# Fitting a helical minibinder to a pentapeptide repeat protein

How can one binder satisfy a surface that is both greasy and positively charged? This site on a pentapeptide repeat-containing protein from Oscillatoriales mixes tryptophan, tyrosine, isoleucine and leucine with several arginines, and a 68-residue minibinder has to cover them together. Computation alone, with no measurement, supplies the structures and decides whether each replacement helps binding, harms it or leaves it alone.

Target sequence: MNTGELLERYARGERDFSGLDLHQVNLAGAILWRANFADANLVKSNLKGTILIRADLSQVDLRGALLAKADLRLAKLSLADLRGADLSGADLRYTNLQGANLTGAFLHRADLTGADLSDTNLTDAVLTEAILSQVDLSKTIVQNVRLNPAIEAALEETTDYQTANFL

Starting binder: DDVDDLREILKDMLRFIKKAMEANPKLRKYFTKDEKNRLMDLMESDDEGDLFEGIDMMDEIWDAMIAA

This is the structural model for those sequences.
């Protein structure tokens, strides 16, 4: 299915695009709120600035996809494969990312306020300048996560035994 | 707070609809005075259910506009 066919079907009221092969589809800037892409193949797709408010992207394959500045507020991304995806500047507030694989993903300046990151893999992810307000990382894999360099430097100075005494 | 974030989503959806009506004034007929009044009531609510109803209204109006 190409971009033109997808947008035409969406305009007619279709919302169910689940399980489709949409690899490398170009949906940049499209308004697709509440679209159902569950289990779809969106590998290396272009979703820059795409409006996906309340979309269902559960179990989607988004490896290497371009999601810079996408609006994903309240979207379902549970069990999604986001390895190497570019989510720079994306709005991920209150997104369900439970069990998602974000290994090596780019989340520079992404807003993750209130996102559910339980069982999410953030290994090697770039989170410089990301907003993590109201996020519980206790069940998240955070190995080699990259943060803002100034914050990383400050954290390295505060990780001595004095910081441990605050706990 | 979920309520504040839902209200911001609703405001953003309304902005997109307003931009569509600015680009094509013939679309204004799909967002009626009664719907505008109802939306204003829903947008002022502190109830999540009312804010989701407003979001659903914006989705239905958007559907009608893009099908035109």
């Amino acid at each position: 299915m190409n971009t033109g066919e997808l947008l035409e079907r969406y305009a007619r009221g279709e919302r169910d695009f689940s399980g489709l092969d949409l690899h490398q589809v170009n949906l940049a800037g499209a308004i697709l709120w509440r679209a159902n892409f569950a289990d779809a193949n969106l590998v290396k797709s272009n979703l820059k600035g795409t409006i996906l408010i309340r979309a269902d992207l559960s179990q989607v394959d988004l490896r290497g996809a371009l999601l810079a500045k996408a609006d994903l507020r309240l979207a379902k991304l549970s069990l999604a494969d986001l390895r190497g995806a570019d989510l720079s500047g994306a709005d991920l507030r209150y997104t369900n990312l439970q069990g998602a694989n974000l290994t090596g993903a780019f989340l520079h300046r992404a807003d993750l306020t209130g996102a559910d990151l339980s069982d999410t893999n953030l290994t090697d992810a770039v989170l410089t300048e990301a907003i993590l307000s109201q996020v519980d990382l206790s069940k998240t894999i955070v190995q080699n996560v990259r943060l803002n360099p100034a914050i990383e430097a400050a954290l390295e100075e505060t990780t001595d035994y004095q910081t441990a005494n605050f706990l | 707070d979920d309520v504040d974030d839902l209200r911001e989503i609703l405001k953003d959806m309304l902005r997109f609809i307003k931009k569509a009506m600015e680009a094509n004034p013939k679309l204004r007929k799909y967002f009626t005075k009664d719907e505008k009044n109802r939306l204003m009531d829903l947008m002022e609510s502190d109830d999540e259910g009312d804010l989701f109803e407003g979001i659903d209204m914006m989705d239905e109006i958007w559907d009608a506009m893009i099908a035109a």

In the starting model, the binder's helix 1 sets Asp5 and Asp12 against target Arg93 and Arg73, while its Ile9, Met13 and Phe16 cover nonpolar side chains. Helix 4 pairs Asp56 and Asp63 with target Arg54 and Arg15, and lays Trp62 on target Ile31 and Trp33. Each step makes one replacement in the reference, the best binder so far.

## Step 1: M13L

What happens when leucine takes the place of Met13 in helix 1? Predicted binding is about the same. Both side chains rest against target Trp33, so branched leucine appears to do the job of flexible methionine. The reference keeps Met13.

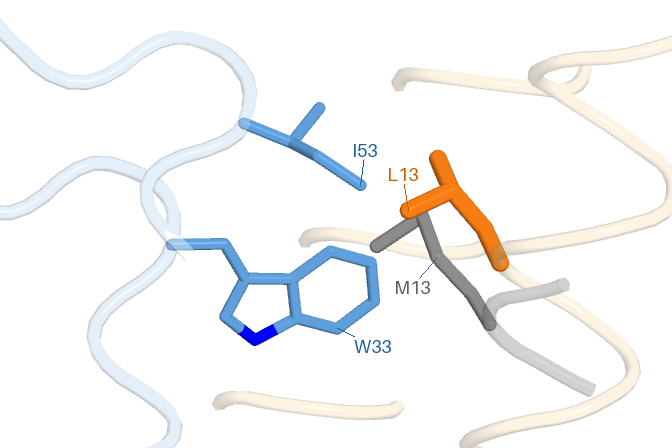
M13L beside target Trp33 and Ile53, with the old side chain in gray, the new one in orange and target residues in blue. Throughout, dashed lines are the polar contacts of just the one model drawn; the text goes by what most predictions agree on, which may be fewer bonds.

## Step 2: M58D

How does aspartate fare in place of Met58 in helix 4? It comes out behind in the prediction and is dropped. Methionine only grazes target Trp33, yet the variant cannot be placed reliably on the target. A charge beside this nonpolar patch may be costly to strip of water, or it may disturb the binder's own packing.

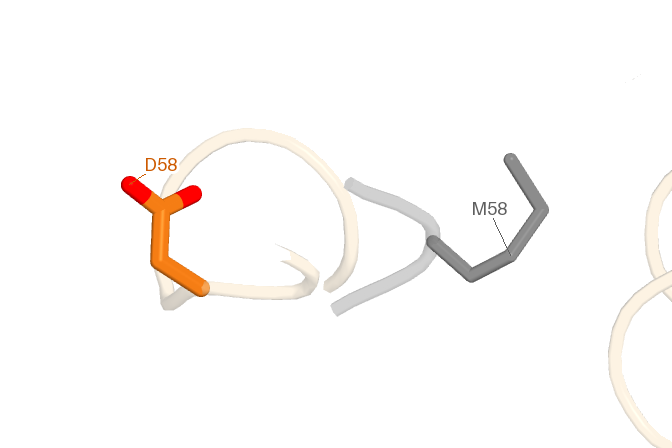
M58D, with the variant laid onto the reference's pose and no target residue near enough to draw.

## Step 3: I9Y

What does tyrosine do in place of Ile9 in helix 1? Predicted binding is weaker, so Ile9 stays. Isoleucine fits against target Arg73 and Leu74, whereas the tyrosine variant has no dependable binding arrangement. Its long, rigid side chain plausibly needs more room than this spot offers.

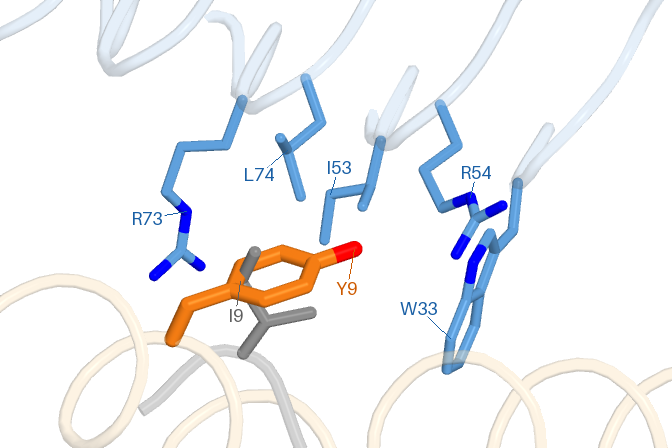
I9Y with target Trp33, Ile53, Arg54, Arg73 and Leu74.

## Step 4: I17V

Does shortening Ile17 in helix 1 to valine matter? The two designs are level by the score. Isoleucine has no consistent target contact here, while valine leans on target Trp33. That extra contact brings no clear advantage, and the reference is unchanged.

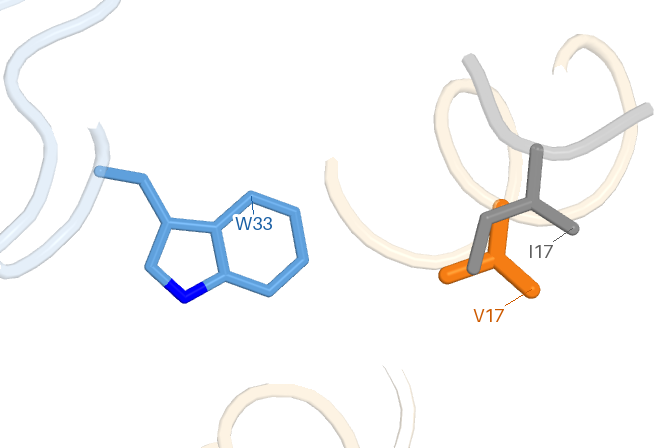
I17V next to target Trp33.

## Step 5: E8N

What follows from exchanging Glu8 in helix 1 for neutral asparagine? The prediction hardly moves, and Glu8 remains. Either residue merely brushes target Arg73, which suggests that the negative charge contributes little in this design.

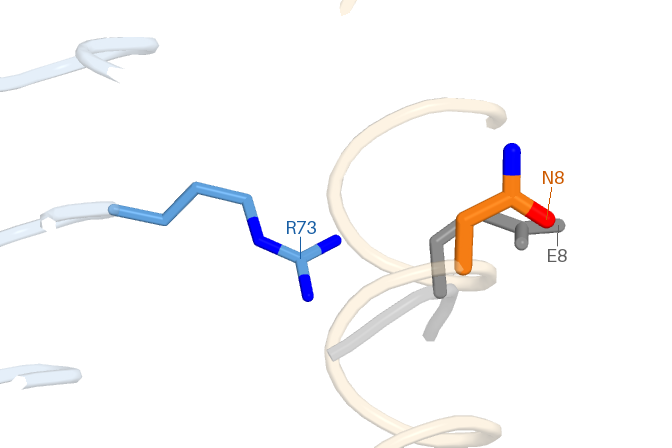
E8N next to target Arg73.

## Step 6: I9K

How does lysine compare with the binder's Ile9? It is inferior by the score and is set aside. Isoleucine's fit against target Arg73 and Leu74 gives way to an uncertain placement of the binder. Repulsion from the arginine may contribute, but since uncharged tyrosine also falls behind, the shared explanation is probably a preference for a compact, nonpolar side chain.

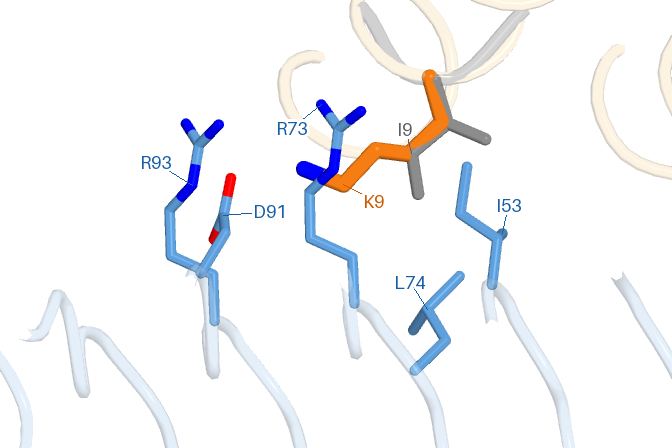
I9K laid onto the reference's pose, with target Ile53, Arg73, Leu74, Asp91 and Arg93.

## Step 7: D2K

What if Asp2, at the start of helix 1, becomes lysine? Predicted binding is far stronger, and this variant becomes the reference. Aspartate scarcely reaches target Tyr94, whereas lysine lies against it. Binder Leu6 also gains a contact with target Leu74.

Lysine's long hydrocarbon stem can cover an aromatic ring while its charged tip stays in water. This may seat the end of the helix more firmly, though the effects of added length and reversed charge cannot be separated here.

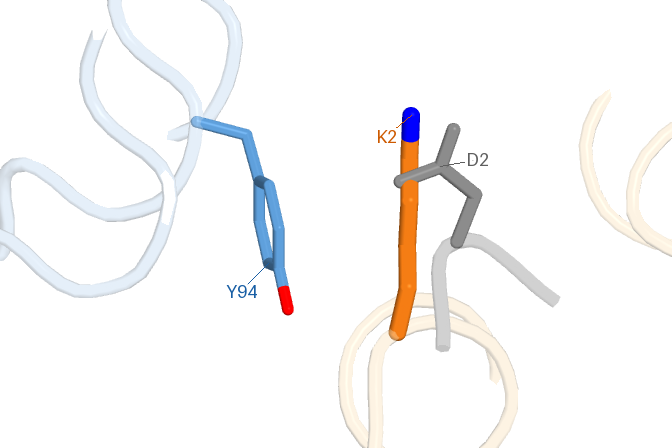
D2K beside target Tyr94.

## Step 8: D59W

How does tryptophan perform in place of Asp59 in helix 4? It roughly ties in the prediction, so Asp59 is kept. Aspartate forms salt bridges with target Arg34 and Arg54. Tryptophan gives these up and presses against target Trp33 and Arg34, while binder Ile55 loses its contact with Arg54. The new packing may offset what is lost.

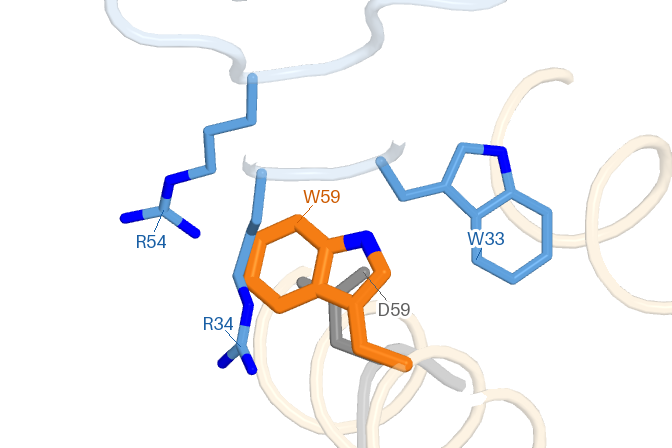
D59W with target Trp33, Arg34 and Arg54.

## Step 9: D5A

What is the effect of trimming Asp5 in helix 1 to alanine? The variant comes out behind in the prediction and is not kept. Aspartate makes a salt bridge with target Arg93 and both touches and hydrogen-bonds to target Tyr94. Alanine retains only the packing against Tyr94. A new backbone hydrogen bond between binder Lys2 and that tyrosine apparently cannot make up for the missing carboxylate.

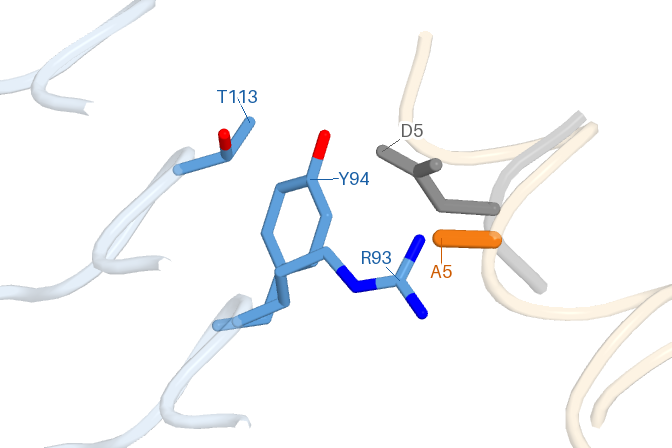
D5A with target Arg93, Tyr94 and Thr113.

## Step 10: I66F

What does phenylalanine bring in place of Ile66, near the end of helix 4? Predicted binding is essentially unchanged, and the reference stands. Isoleucine sits against target Tyr10 and Ala11. Phenylalanine keeps the Ala11 contact, and its backbone hydrogen-bonds to that of target Gly13. Binder Trp62 also gains a hydrogen bond to Tyr10. The gains and costs of this rearrangement seem to cancel.

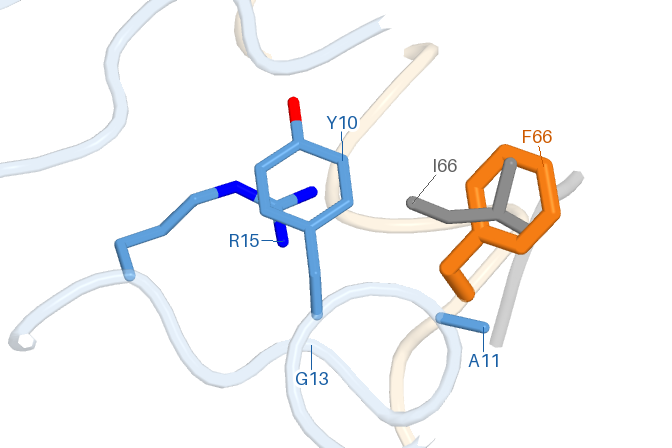
I66F with target Tyr10, Ala11, Gly13 and Arg15.

## Step 11: D56W

How does the binder respond to tryptophan in place of Asp56 in helix 4? Predicted binding is weaker, so the aspartate stays. Its salt bridge with target Arg54 is reduced to a glancing touch by tryptophan. Unlike the same replacement at position 59, this one finds no substantial packing in return, which probably explains the difference.

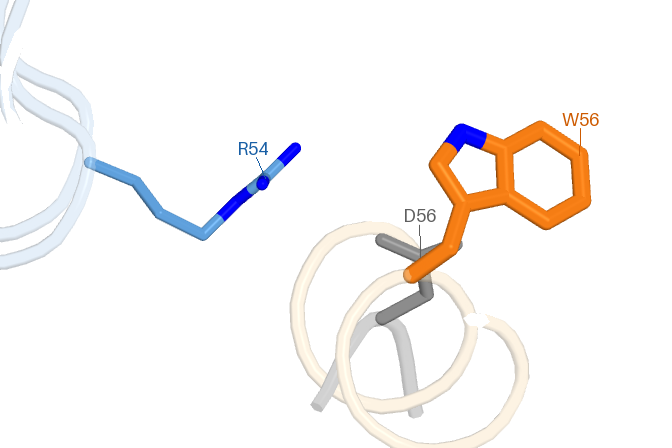
D56W beside target Arg54.

## Step 12: A67S

Does adding a hydroxyl to Ala67 in helix 4 change anything? By the score, serine and alanine are about equal, and alanine is retained. Alanine skims target Ala11, and serine also skims Arg12 and Gly13. The hydroxyl finds no steady hydrogen-bond partner on the target, as might be expected at the rim of an interface.

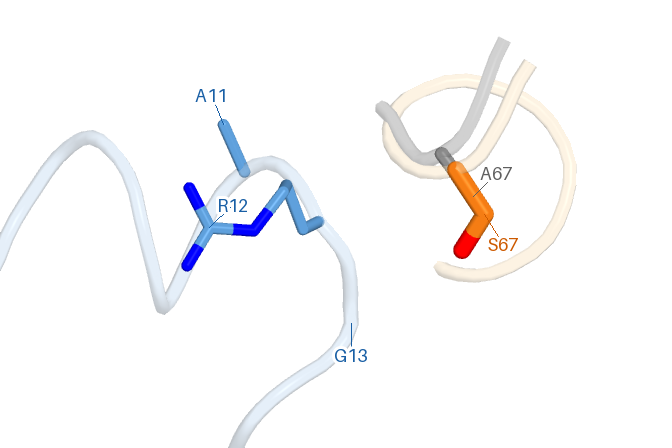
A67S with target Ala11, Arg12 and Gly13.

## Step 13: F16Y

What happens when Phe16 in helix 1 becomes tyrosine? Predicted binding holds steady, and Phe16 stays. Both rings cover target Ile31, Trp33 and Ile51. The added hydroxyl seems to be accommodated without contributing an interaction of its own.

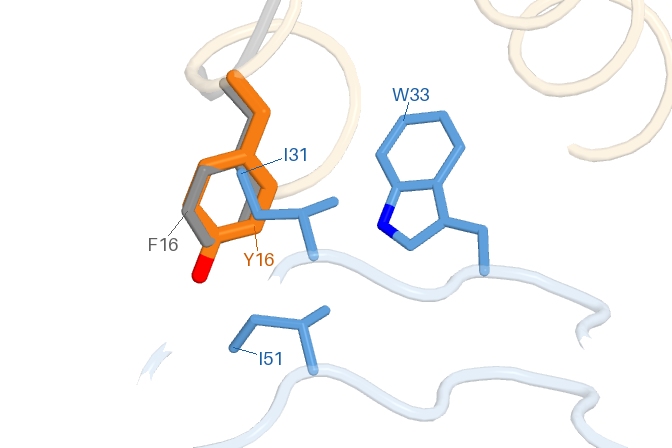
F16Y with target Ile31, Trp33 and Ile51.

## Step 14: I66G

How does glycine, with no side chain, compare with the binder's Ile66? It is superior by the score and joins D2K in the reference. Isoleucine's packing against target Tyr10 and Ala11 disappears. In exchange, the backbones of Gly66 and target Gly13 share a hydrogen bond, and binder Trp62 forms another with Tyr10.

Phenylalanine at position 66 produces both bonds without a predicted gain, so they cannot be the whole explanation. Glycine's small size and backbone freedom may let the helix end make them with less crowding or strain.

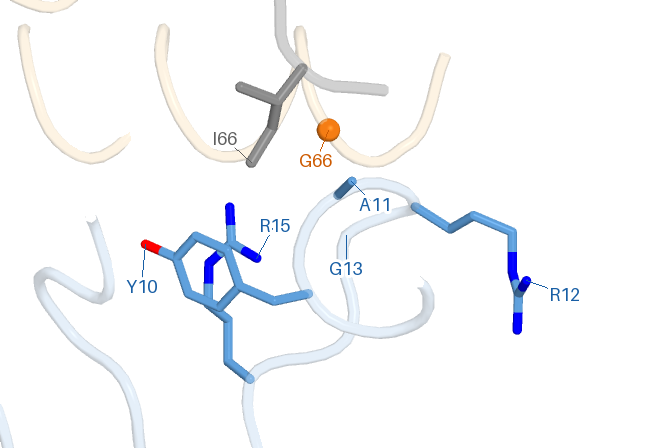
I66G with target Tyr10, Ala11, Arg12, Gly13 and Arg15.

## Step 15: W62Y

What comes of exchanging Trp62 in helix 4 for tyrosine? The variant falls behind in the prediction, and Trp62 is retained. Tryptophan spans target Tyr10, Ile31 and Trp33 and hydrogen-bonds to Tyr10. Tyrosine still meets both aromatic residues but loses that bond and the Ile31 contact. Although binder Asp5 gains packing against target Arg93, the reach and hydrogen bonding of the larger indole ring appear to matter more.

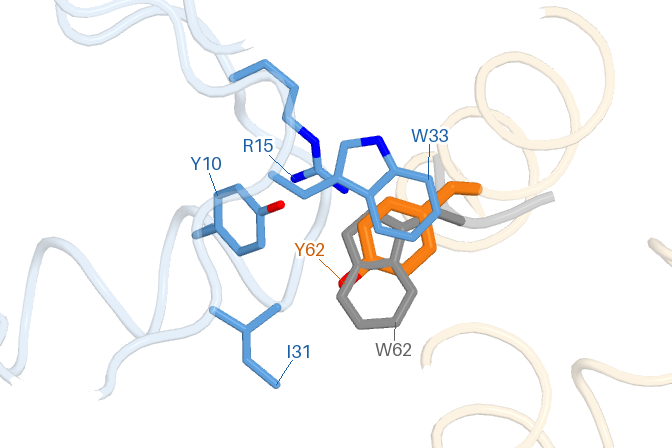
W62Y with target Tyr10, Arg15, Ile31 and Trp33.

## Step 16: F16A

What if the binder's Phe16 is cut back to alanine? Predicted binding is much the same, and the reference keeps phenylalanine. Of the ring's contacts with target Ile31, Trp33 and Ile51, alanine preserves only Trp33. Binder Ile9 gains a contact with target Ile53, while Gly66 loses its hydrogen bond to target Gly13. These contacts do not readily explain why the loss costs so little.

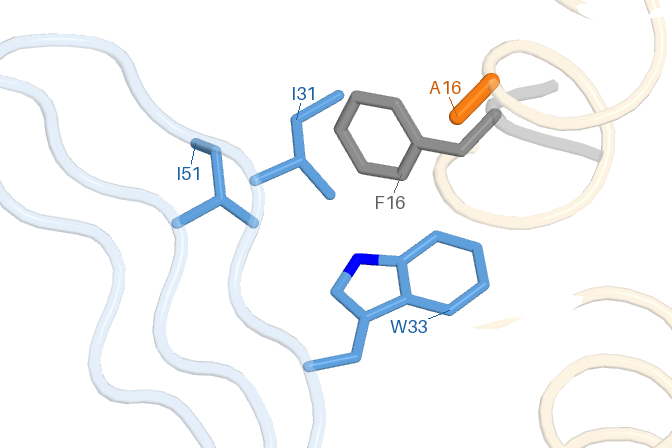
F16A with target Ile31, Trp33 and Ile51.

## Step 17: M13L

How does leucine compare with Met13 in the present reference? This time it comes out ahead in the prediction and is carried forward. Methionine touches target Trp33, while leucine now reaches both Trp33 and Ile53.

In step 1, the same replacement meets only Trp33 and makes no clear difference. The replacements adopted since then may have shifted the binder enough for leucine's branched tip to cover more of the nonpolar patch. The value of a side chain can depend on the rest of the design.

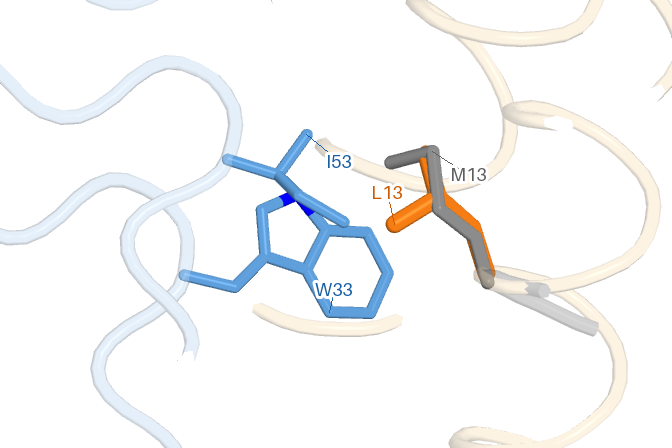
M13L with target Trp33 and Ile53.

## Step 18: I17V

What does valine do at binder position 17, now one helical turn from Leu13? It is again level by the score, and Ile17 stays. Both residues lie against target Trp33 in this setting, so isoleucine's extra carbon seems dispensable.

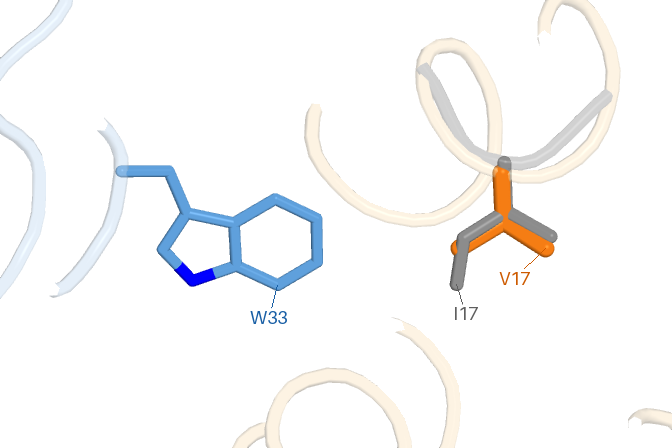
I17V beside target Trp33.

## Step 19: D1S

What is the effect of serine in place of Asp1, just before helix 1? Predicted binding stays about where it was, and so Asp1 remains. Both residues make only passing contact with target Tyr94, suggesting that this terminal side chain has little part in the interface.

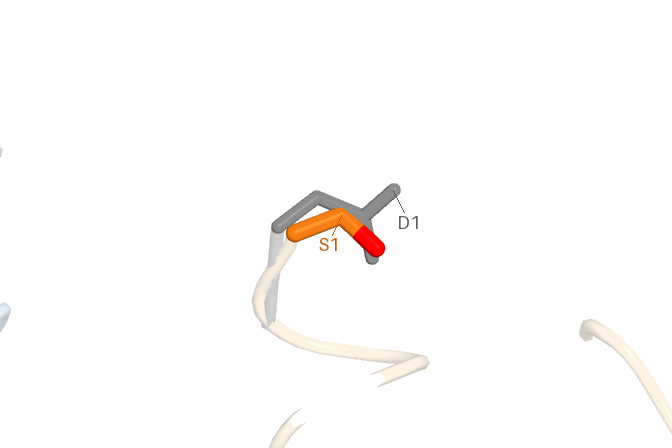
D1S, with no target residue near enough to draw.

## The resulting binder

The best design carries D2K, M13L and I66G. Its predicted binding is far stronger than that of the starting binder, and its interface is modelled with confidence.

Final sequence: DKVDDLREILKDLLRFIKKAMEANPKLRKYFTKDEKNRLMDLMESDDEGDLFEGIDMMDEIWDAMGAA

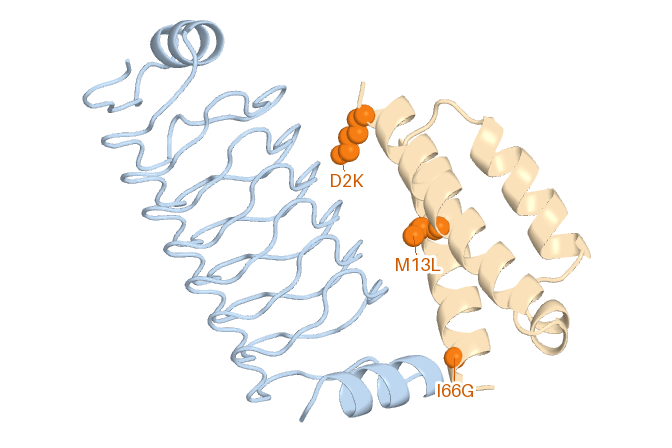
The whole final complex, with the target in pale blue, the binder in pale orange and side chains that differ from the start as orange spheres.

## What this target wants from a binder

The predictions favor compact nonpolar side chains along helix 1, with Ile9 against target Arg73 and Leu74, and Leu13 across target Trp33 and Ile53. On helix 4 they favor tryptophan at position 62, which covers target Ile31 and Trp33 and hydrogen-bonds to Tyr10. At the ends of the binder, they prefer lysine at position 2, against target Tyr94, and glycine at position 66, beside the backbone of target Gly13.

Acidic residues meet the target's arginines. The clearest cases are binder Asp5 with Arg93 and Asp56 with Arg54. The binder's Glu8, Asp12, Asp59 and Asp63 also form salt bridges in the final model, but positions 8 and 59 each tolerate a replacement in earlier designs, and the other two are untested. Binder positions 1, 16, 17 and 67 likewise accept the alternatives tried.

The predictions argue against tyrosine or lysine at binder position 9, aspartate at 58 and the smaller tyrosine ring at 62. They also discourage giving up the carboxylate at position 5 or 56 for a side chain that gains no firm contact in return.